# Side-chain swaps in an antibody Fv against a Bradyrhizobium transporter

The target was a Bradyrhizobium protein annotated as a transporter, possibly just one domain of it.

Target sequence: MPDSVYKVIELIGTSSDSWEKAAANAVGQAAKTLRDLRIAEVVKLDMQLDEKGNVESYRAKLNVSFKFEGS

Starting Fv, with each chain numbered sequentially: VH: QVQLQQSGPGLVKPSQTLSLTCGISGDSITAKDTQWNWLRQSPSRGLEWLGRTLYQSKWSNDYAVSMKSRITINPDTSRNQFSLQLNSVTPEDTAVYYCAREGYLDESSSYLILAVWGRGTLVTVSS VL: QSVLTQPPSASGTPGQRVTISCSGSSSNIGVLGANWYQQVPGKPPKLLIYYDNKRPSGVSDRFSGSKSGTSASLAISGLQSEDEADYYCEAIDISNFLLVFGGGTKLTVL

The two are predicted to dock like this:
Amino acid sequence: MPDSVYKVIELIGTSSDSWEKAAANAVGQAAKTLRDLRIAEVVKLDMQLDEKGNVESYRAKLNVSFKFEGS
Amino acid sequence: QVQLQQSGPGLVKPSQTLSLTCGISGDSITAKDTQWNWLRQSPSRGLEWLGRTLYQSKWSNDYAVSMKSRITINPDTSRNQFSLQLNSVTPEDTAVYYCAREGYLDESSSYLILAVWGRGTLVTVSS
Amino acid sequence: QSVLTQPPSASGTPGQRVTISCSGSSSNIGVLGANWYQQVPGKPPKLLIYYDNKRPSGVSDRFSGSKSGTSASLAISGLQSEDEADYYCEAIDISNFLLVFGGGTKLTVL
């Protein structure tokens, strides 16, 4: 098994529906550009609330790792 | 070897819609790990990215924030081409327009690179 | 306003070395690095350098690139008259994964 170096980037996804969809939205946008995403670690979940205390959006903070072989 | 063939009118009147087409040879518009881009270049603004279309189980588009209200990029799989429509043009939209393909250059690539470009189309917006 | 900042012009004499800078941010060059394009008048842009310092097949080893922090640099050694062109840096911004370009640098060979 070859030794590897992975780059980790921090992303925030949002969704009006759920934390799961918020995370998927972030990973989905990254996957348009980055090759072979490996791991997306959920670091934090929170909610943005409106003036009445209703959930306006779900937010997921992720550490996304991918194999980066550039400089 | 992928090649891009641009076509469309070189003169458009103000307030009308600019329409350009980019034909693709040597690759499929639905090819895995590719994105199909439009850019433009003018003396005053240099090279500007306008937007892209890509296929990942379904079509999706991304547009430059400054262009979102006026731009549409449409893939056409039956003709293996993609188009640019820019609404409500003004003389400031006069530019050379390029289509370009993003792809991987080698096995070690981590993200897609704009390596294949069309020859460009000068579009003049004038009455 | 371009997201990446380049000097508007640069110059050198044949045989010399010239560098062109590109200043970005921690959300673009600082994360995924920079790519460089050469544009000779009347032609489309041509990829010169990708992933900071790699050369595609067919690009002279007189062209080299580097990155330090949030800034990238293109170096041209052994300057030749045909190097007179516009040079653009480009990066991906991870806030939205969209492309951003520098304003371009016009290189004059004196």

All structures and outcomes here were computed predictions, and none was measured.

## 1. Heavy Gln56→Ile

Heavy Gln56, in CDR-H2, hydrogen-bonded to the backbone of target Ala31. Against the starting design, which served as the first template, the predicted outcome of Ile was a wash. Ile lost that bond and only grazed target Lys32, while light Asp52 and Lys54 picked up polar contacts with the target's tail. The bond seemed dispensable or compensated.

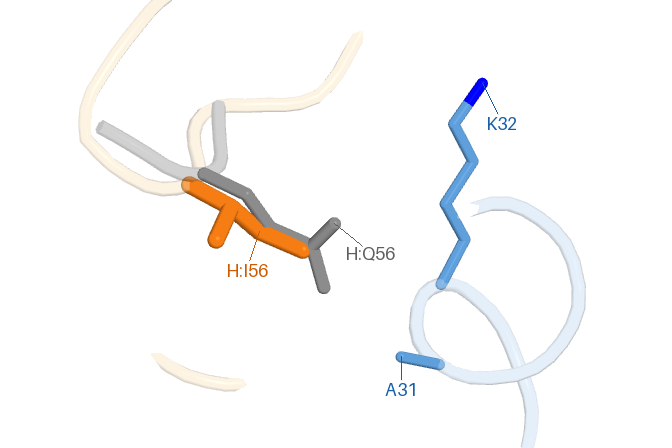
Heavy Gln56→Ile by target Ala31 and Lys32, with the old side chain gray, the new one orange and target residues blue. Each close-up shows one of several predicted models, with close polar atoms joined by dashes; the description keeps to bonds found in a majority of the models.

## 2. Heavy Asp106→Ser

Heavy Asp106, in CDR-H3, used its backbone to hydrogen-bond to target Arg35. The computed binding verdict for Ser was no change. The bond survived, as main-chain bonds often do, so the negative charge apparently added little.

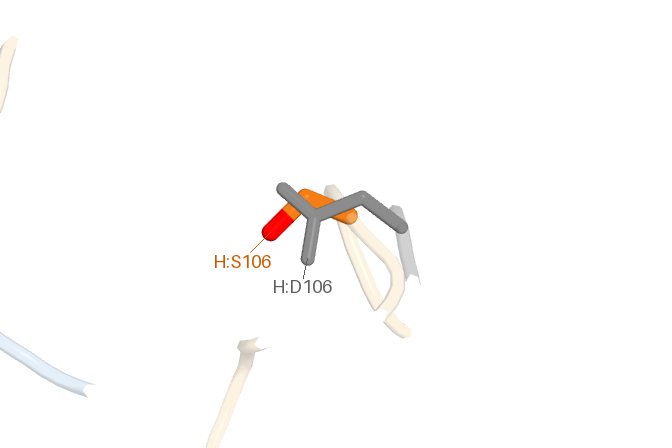
Heavy Asp106→Ser, with no target residue near enough to draw.

## 3. Heavy Ser110→Trp / light Leu32→Tyr

Heavy Ser110 paired backbones with target Arg35, lay against Phe66 and hydrogen-bonded to the Glu69 backbone. Light Leu32 rested on target Leu34 and Phe66. This mutant was predicted to bind far less avidly than the template. No reliable bound arrangement emerged. Two bigger rings may have crowded the area around target Phe66, but neither swap could be blamed individually.

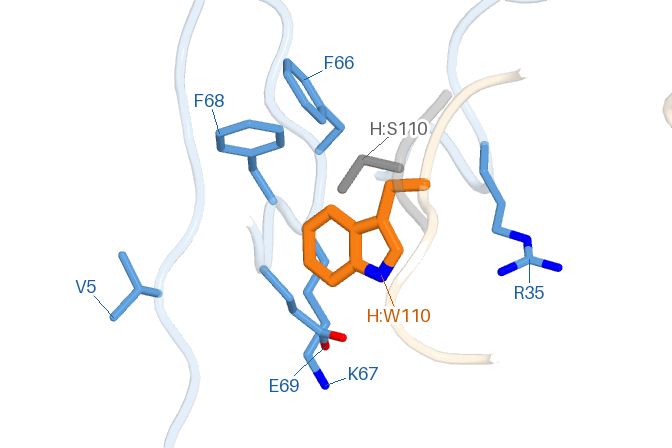
Heavy Ser110→Trp, laid onto the earlier pose, with target Val5, Arg35 and Phe66 through Glu69.

## 4. Light Asn53→Thr

Light Asn53, in CDR-L2, just brushed Ser71, the target's last residue. Swapped into the template, Thr did not alter predicted binding. It made no consistent target contact, and there had probably been little to lose.

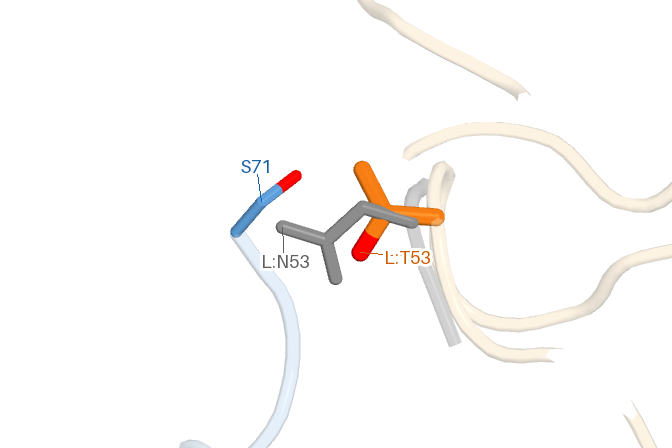
Light Asn53→Thr near target Ser71.

## 5. Light Asp52→Asn

Light Asp52 hydrogen-bonded to target Ser71. With Asn there, the modelling suggested, binding would probably be untouched. The neutral amide gave up the bond and skimmed target Gly70 and Ser71. Chain ends are often mobile, which could make such a bond worth little.

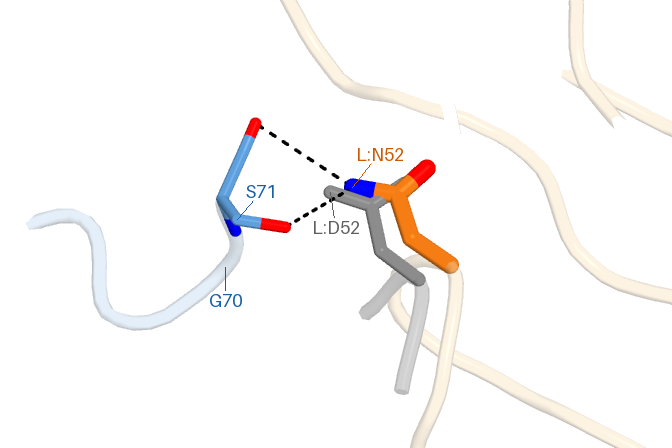
Light Asp52→Asn beside target Gly70 and Ser71.

## 6. Heavy Leu112→Gln

Heavy Leu112, in CDR-H3, made glancing contact with target Lys32 and Thr33. The Gln mutant's computed affinity seemed about the same as the template's. Gln was equally loosely engaged, so neither a greasy nor a polar side chain appeared to do much in this setting.

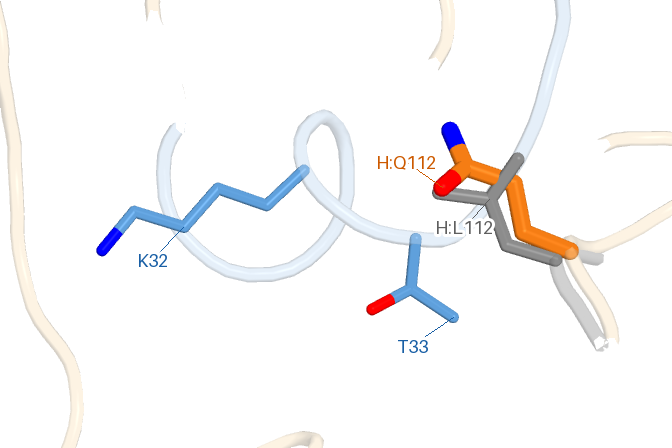
Heavy Leu112→Gln near target Lys32 and Thr33.

## 7. Heavy Gln35→Asn

Heavy Gln35, in CDR-H1, hydrogen-bonded to the backbone of target Lys32, near the end of a helix. The predicted outcome of Asn was a gain, and this mutant became the template.

Asn kept the bond with a side chain one carbon shorter. Heavy Leu112 now paired backbones with target Thr33 and nestled against it, while heavy Tyr111 moved from Thr33 to target Leu34. Light Ile92 and Phe97 also let go of Thr33. The shorter reach plausibly let the helix end settle closer to CDR-H3.

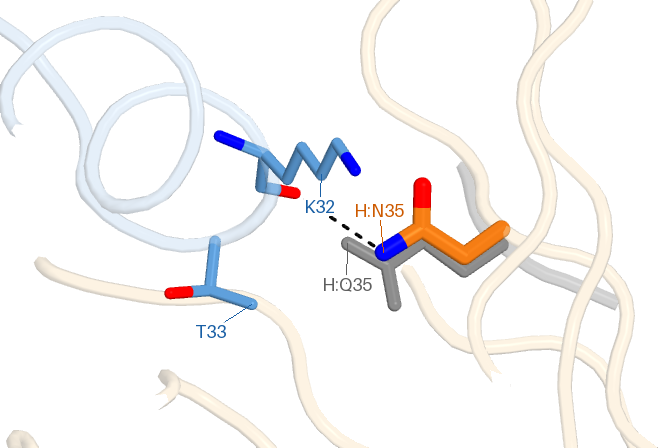
Heavy Gln35→Asn with target Lys32 and Thr33.

## 8. Heavy Leu54→Met

Heavy Leu54, in CDR-H2, leaned on target Lys32. For Met, the computed verdict was weaker binding, so Leu stayed. Met touched the same residue, leaving the drop unexplained by contacts. Perhaps branched Leu offered a firmer seat than flexible Met.

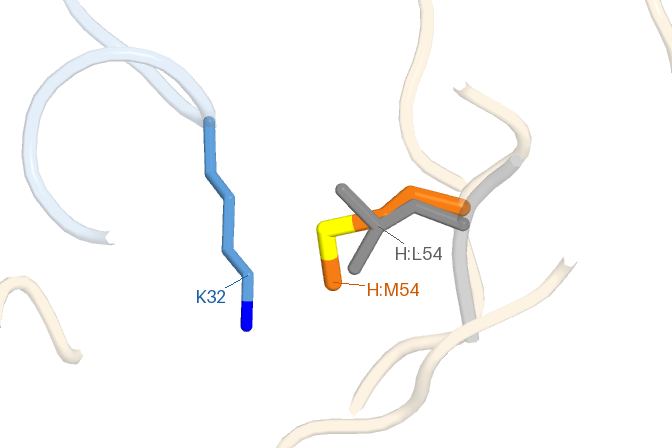
Heavy Leu54→Met against target Lys32.

## 9. Light Gly33→Met

Light Gly33, in CDR-L1, had no persistent contact with the target. The Met mutant was expected to bind less avidly than the template and was dropped. Met reached target Phe68 and light Ile92 regained target Thr33, but light Leu32 came off target Leu34. Adding a side chain may have displaced that useful neighbour or strained a loop that relied on glycine.

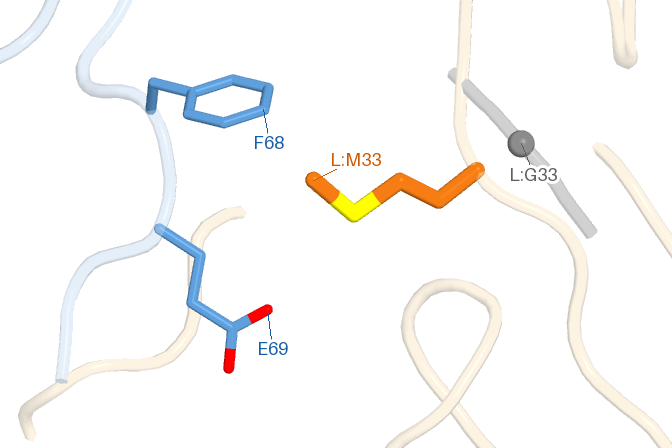
Light Gly33→Met with target Phe68 and Glu69.

## 10. Heavy Ser108→Arg

Heavy Ser108, in CDR-H3, lightly touched target Arg35 and Glu69. Placed in the template, Arg left modelled binding about where it was. It lay against target Glu69 without forming a salt bridge, so the opposite charges apparently went unused.

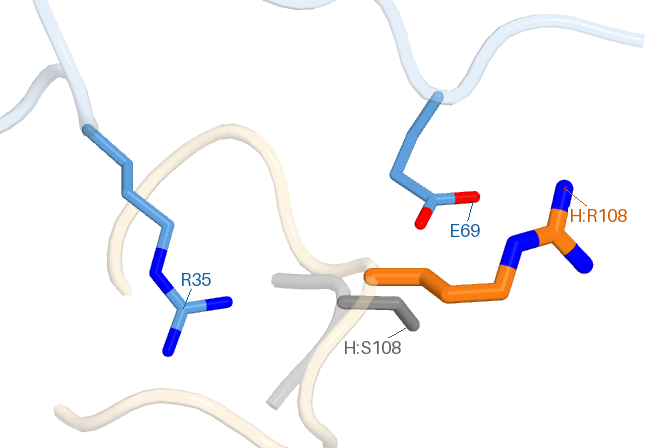
Heavy Ser108→Arg near target Arg35 and Glu69.

## 11. Heavy Ser108→Asn / light Asp52→His

Heavy Ser108 sat at the fringe of target Arg35 and Glu69, while light Asp52 rested on target Ser71 and hydrogen-bonded to it. If both swaps were made, the prediction said, binding would probably be unaffected. Asn met Glu69, and His stayed against Ser71 without the bond. This fitted the tolerance both positions had shown singly.

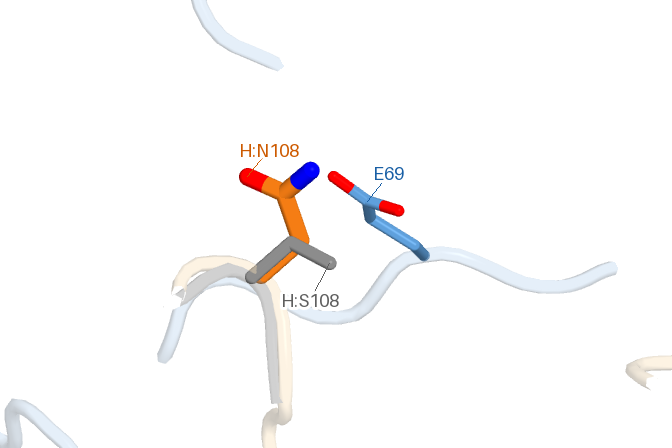
Heavy Ser108→Asn beside target Glu69.

## 12. Heavy Leu112→Lys

In the Asn35 template, heavy Leu112 lay against target Thr33 and shared a backbone hydrogen bond with it. The Lys mutant's predicted affinity was higher, making it the new template.

Lys kept the backbone pairing and added a hydrogen bond to the backbone of target Lys32. Heavy Tyr104 gained a bond to the target Arg35 backbone, and heavy Tyr111 and light Ile92 contacted target Thr33, though light Ile94 left target Leu11. Helix C-termini expose carbonyl oxygens and favor positive charge, so Lys probably acted as a cap. Gln had lacked that charge, but it had also been tried before heavy Asn35 was present.

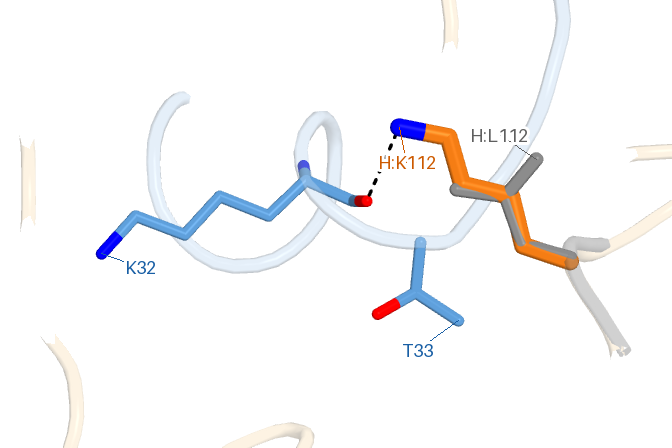
Heavy Leu112→Lys with target Lys32 and Thr33.

## 13. Light Lys54→Arg

Light Lys54, in CDR-L2, formed a salt bridge with target Glu69. The modelled outcome of Arg was neither gain nor loss. Arg hydrogen-bonded to the Glu69 backbone instead, and heavy Ser110 settled against that residue. It looked like an even trade.

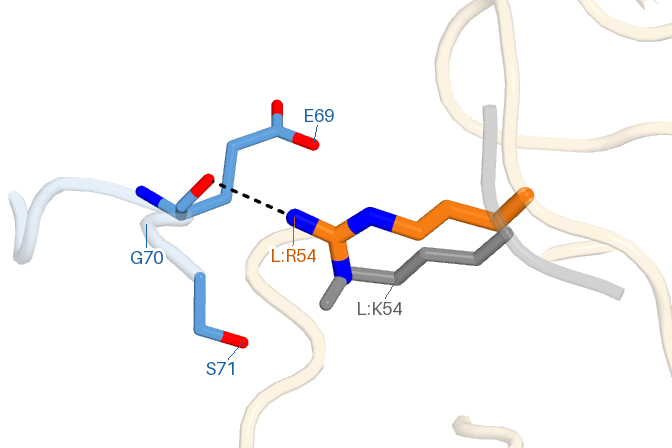
Light Lys54→Arg by target Glu69, Gly70 and Ser71.

## 14. Heavy Tyr104→Val / heavy Tyr111→Trp

Heavy Tyr104 lay along target Arg35 and bonded to its backbone, while heavy Tyr111 touched target Thr33, Leu34 and Phe68. The predicted verdict for the pair was steady binding.

Val kept the Arg35 contact without the bond, and Trp spread onto target Phe66 and Glu69 as well. Heavy Asp33 gained a salt bridge to Arg35 and heavy Ser110 a bond to Glu69, while heavy Asp106 lost its bond to Arg35. Gains and losses may have cancelled.

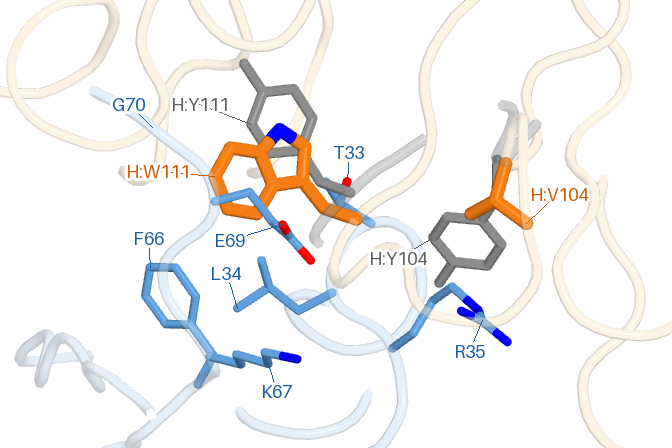
Heavy Tyr104→Val / Tyr111→Trp among target residues including Thr33, Leu34, Arg35, Phe66 and Glu69.

## 15. Heavy Gln56→Arg

By now heavy Gln56 only skirted target Gly28, Ala31 and Lys32. The Arg mutant was predicted to bind much as the template did. Arg bonded to the Gly28 backbone and rested on Ala31. Together with the Ile result, this suggested that position 56 contributed little.

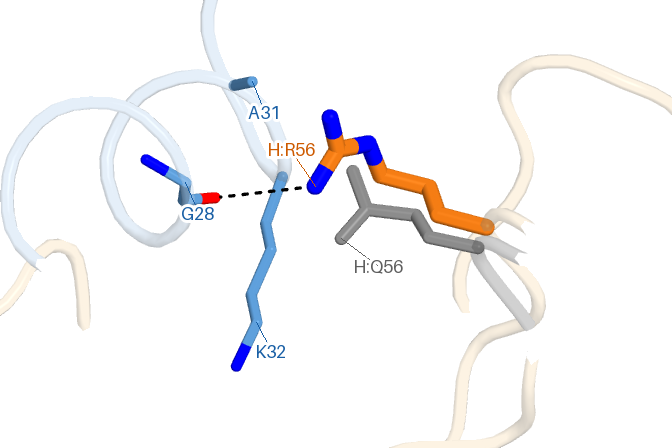
Heavy Gln56→Arg along target Gly28, Ala31 and Lys32.

## 16. Heavy Asp106→Leu

Heavy Asp106 still had its main-chain bond to target Arg35. Introducing Leu did not shift computed binding appreciably. The bond disappeared and heavy Tyr111 left target Thr33, but heavy Ser110 gained hydrogen bonds to target Glu69. The loop seemed able to compensate.

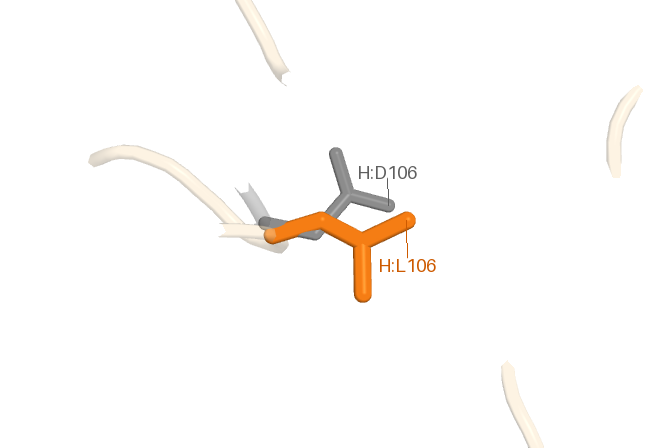
Heavy Asp106→Leu, with no target residue within drawing range.

## 17. Heavy Tyr104→Trp / light Leu98→Tyr

Heavy Tyr104 flanked target Arg35 and bonded to its backbone, and light Leu98, in CDR-L3, grazed target Gln29. With both swaps, binding was expected to improve, and the pair entered the template.

Trp stayed against Arg35 without the hydrogen bond, and light Tyr98 still only grazed Gln29. Heavy Lys112 closed onto target Thr33 as heavy Tyr111 and light Ile92 left it, and light Ile94 regained target Leu11. A broad indole suits arginine's flat, charged group, but neither swap was tested alone, so the credit belonged to the pair.

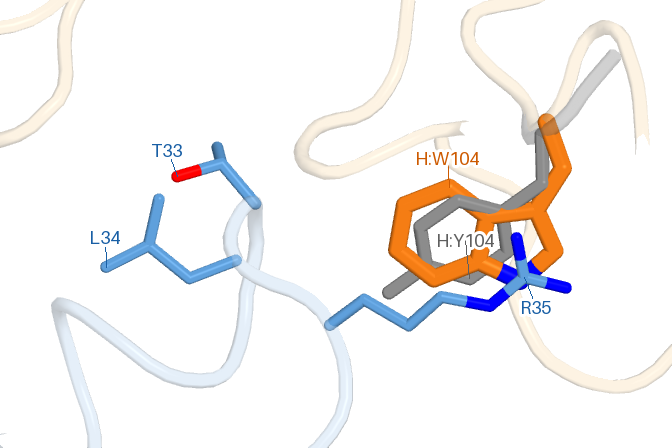
Heavy Tyr104→Trp with target Thr33, Leu34 and Arg35.

## 18. Light Lys54→Arg

In this template, light Lys54 merely brushed target Gly70 and Ser71. The Arg mutant's modelled affinity appeared unchanged. Arg again bonded to the target Glu69 backbone, another hint that polar contacts with the tail counted for little.

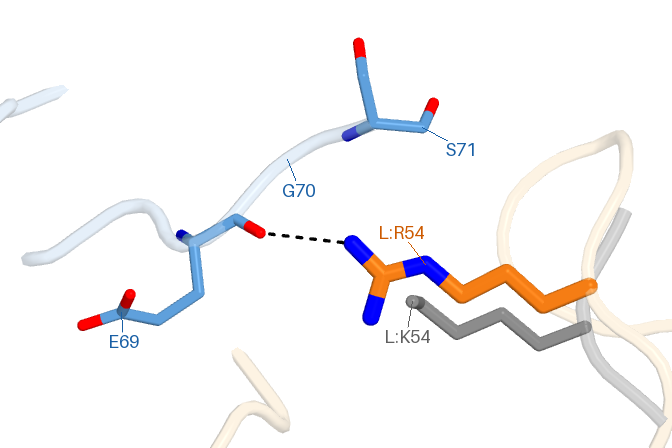
Light Lys54→Arg near target Glu69, Gly70 and Ser71.

## The final design and what the target wants

The best design carried heavy Gln35→Asn / Tyr104→Trp / Leu112→Lys and light Leu98→Tyr. It was predicted to bind far better than the start, with moderate confidence in the modelled interface.

Final Fv: VH: QVQLQQSGPGLVKPSQTLSLTCGISGDSITAKDTNWNWLRQSPSRGLEWLGRTLYQSKWSNDYAVSMKSRITINPDTSRNQFSLQLNSVTPEDTAVYYCAREGWLDESSSYKILAVWGRGTLVTVSS VL: QSVLTQPPSASGTPGQRVTISCSGSSSNIGVLGANWYQQVPGKPPKLLIYYDNKRPSGVSDRFSGSKSGTSASLAISGLQSEDEADYYCEAIDISNFYLVFGGGTKLTVL

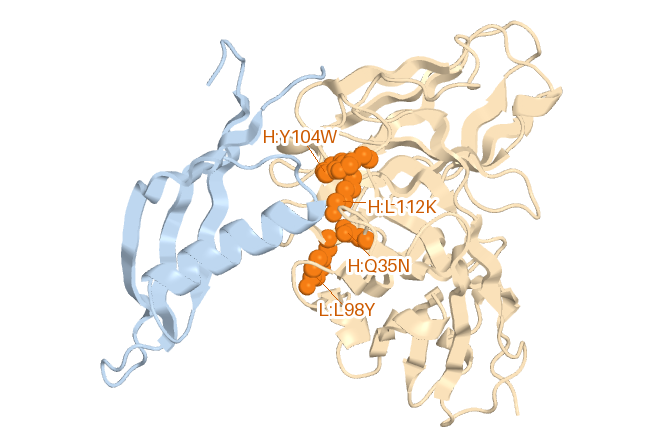
The final complex, with the target pale blue, the binder pale orange and the changed side chains as orange spheres.

The predictions favored a close grip on the target's helix end at Lys32 and Thr33. That meant a short amide at heavy 35, a positive hydrogen-bond donor at heavy 112 and branched Leu at heavy 54. Heavy Asp62, never varied, bound target Gln29 and Lys32. Target Arg35 was held by the CDR-H3 backbone at heavy 106, 107, 109 and 110, and by heavy Trp104, which was favored together with light Tyr98.

Hydrophobic side chains covered the rest. Light Val31, Ile94 and Phe97 lay over target Ile9 and Leu11, while light Leu32, light Phe97 and heavy Tyr111 met target Leu34.

The predictions argued against Met at heavy 54 or light 33, and strongly against combining heavy Trp110 with light Tyr32. They gave no reward for the swaps at heavy 56, 106 and 108, or for reworking light 52 to 54 along the target's tail.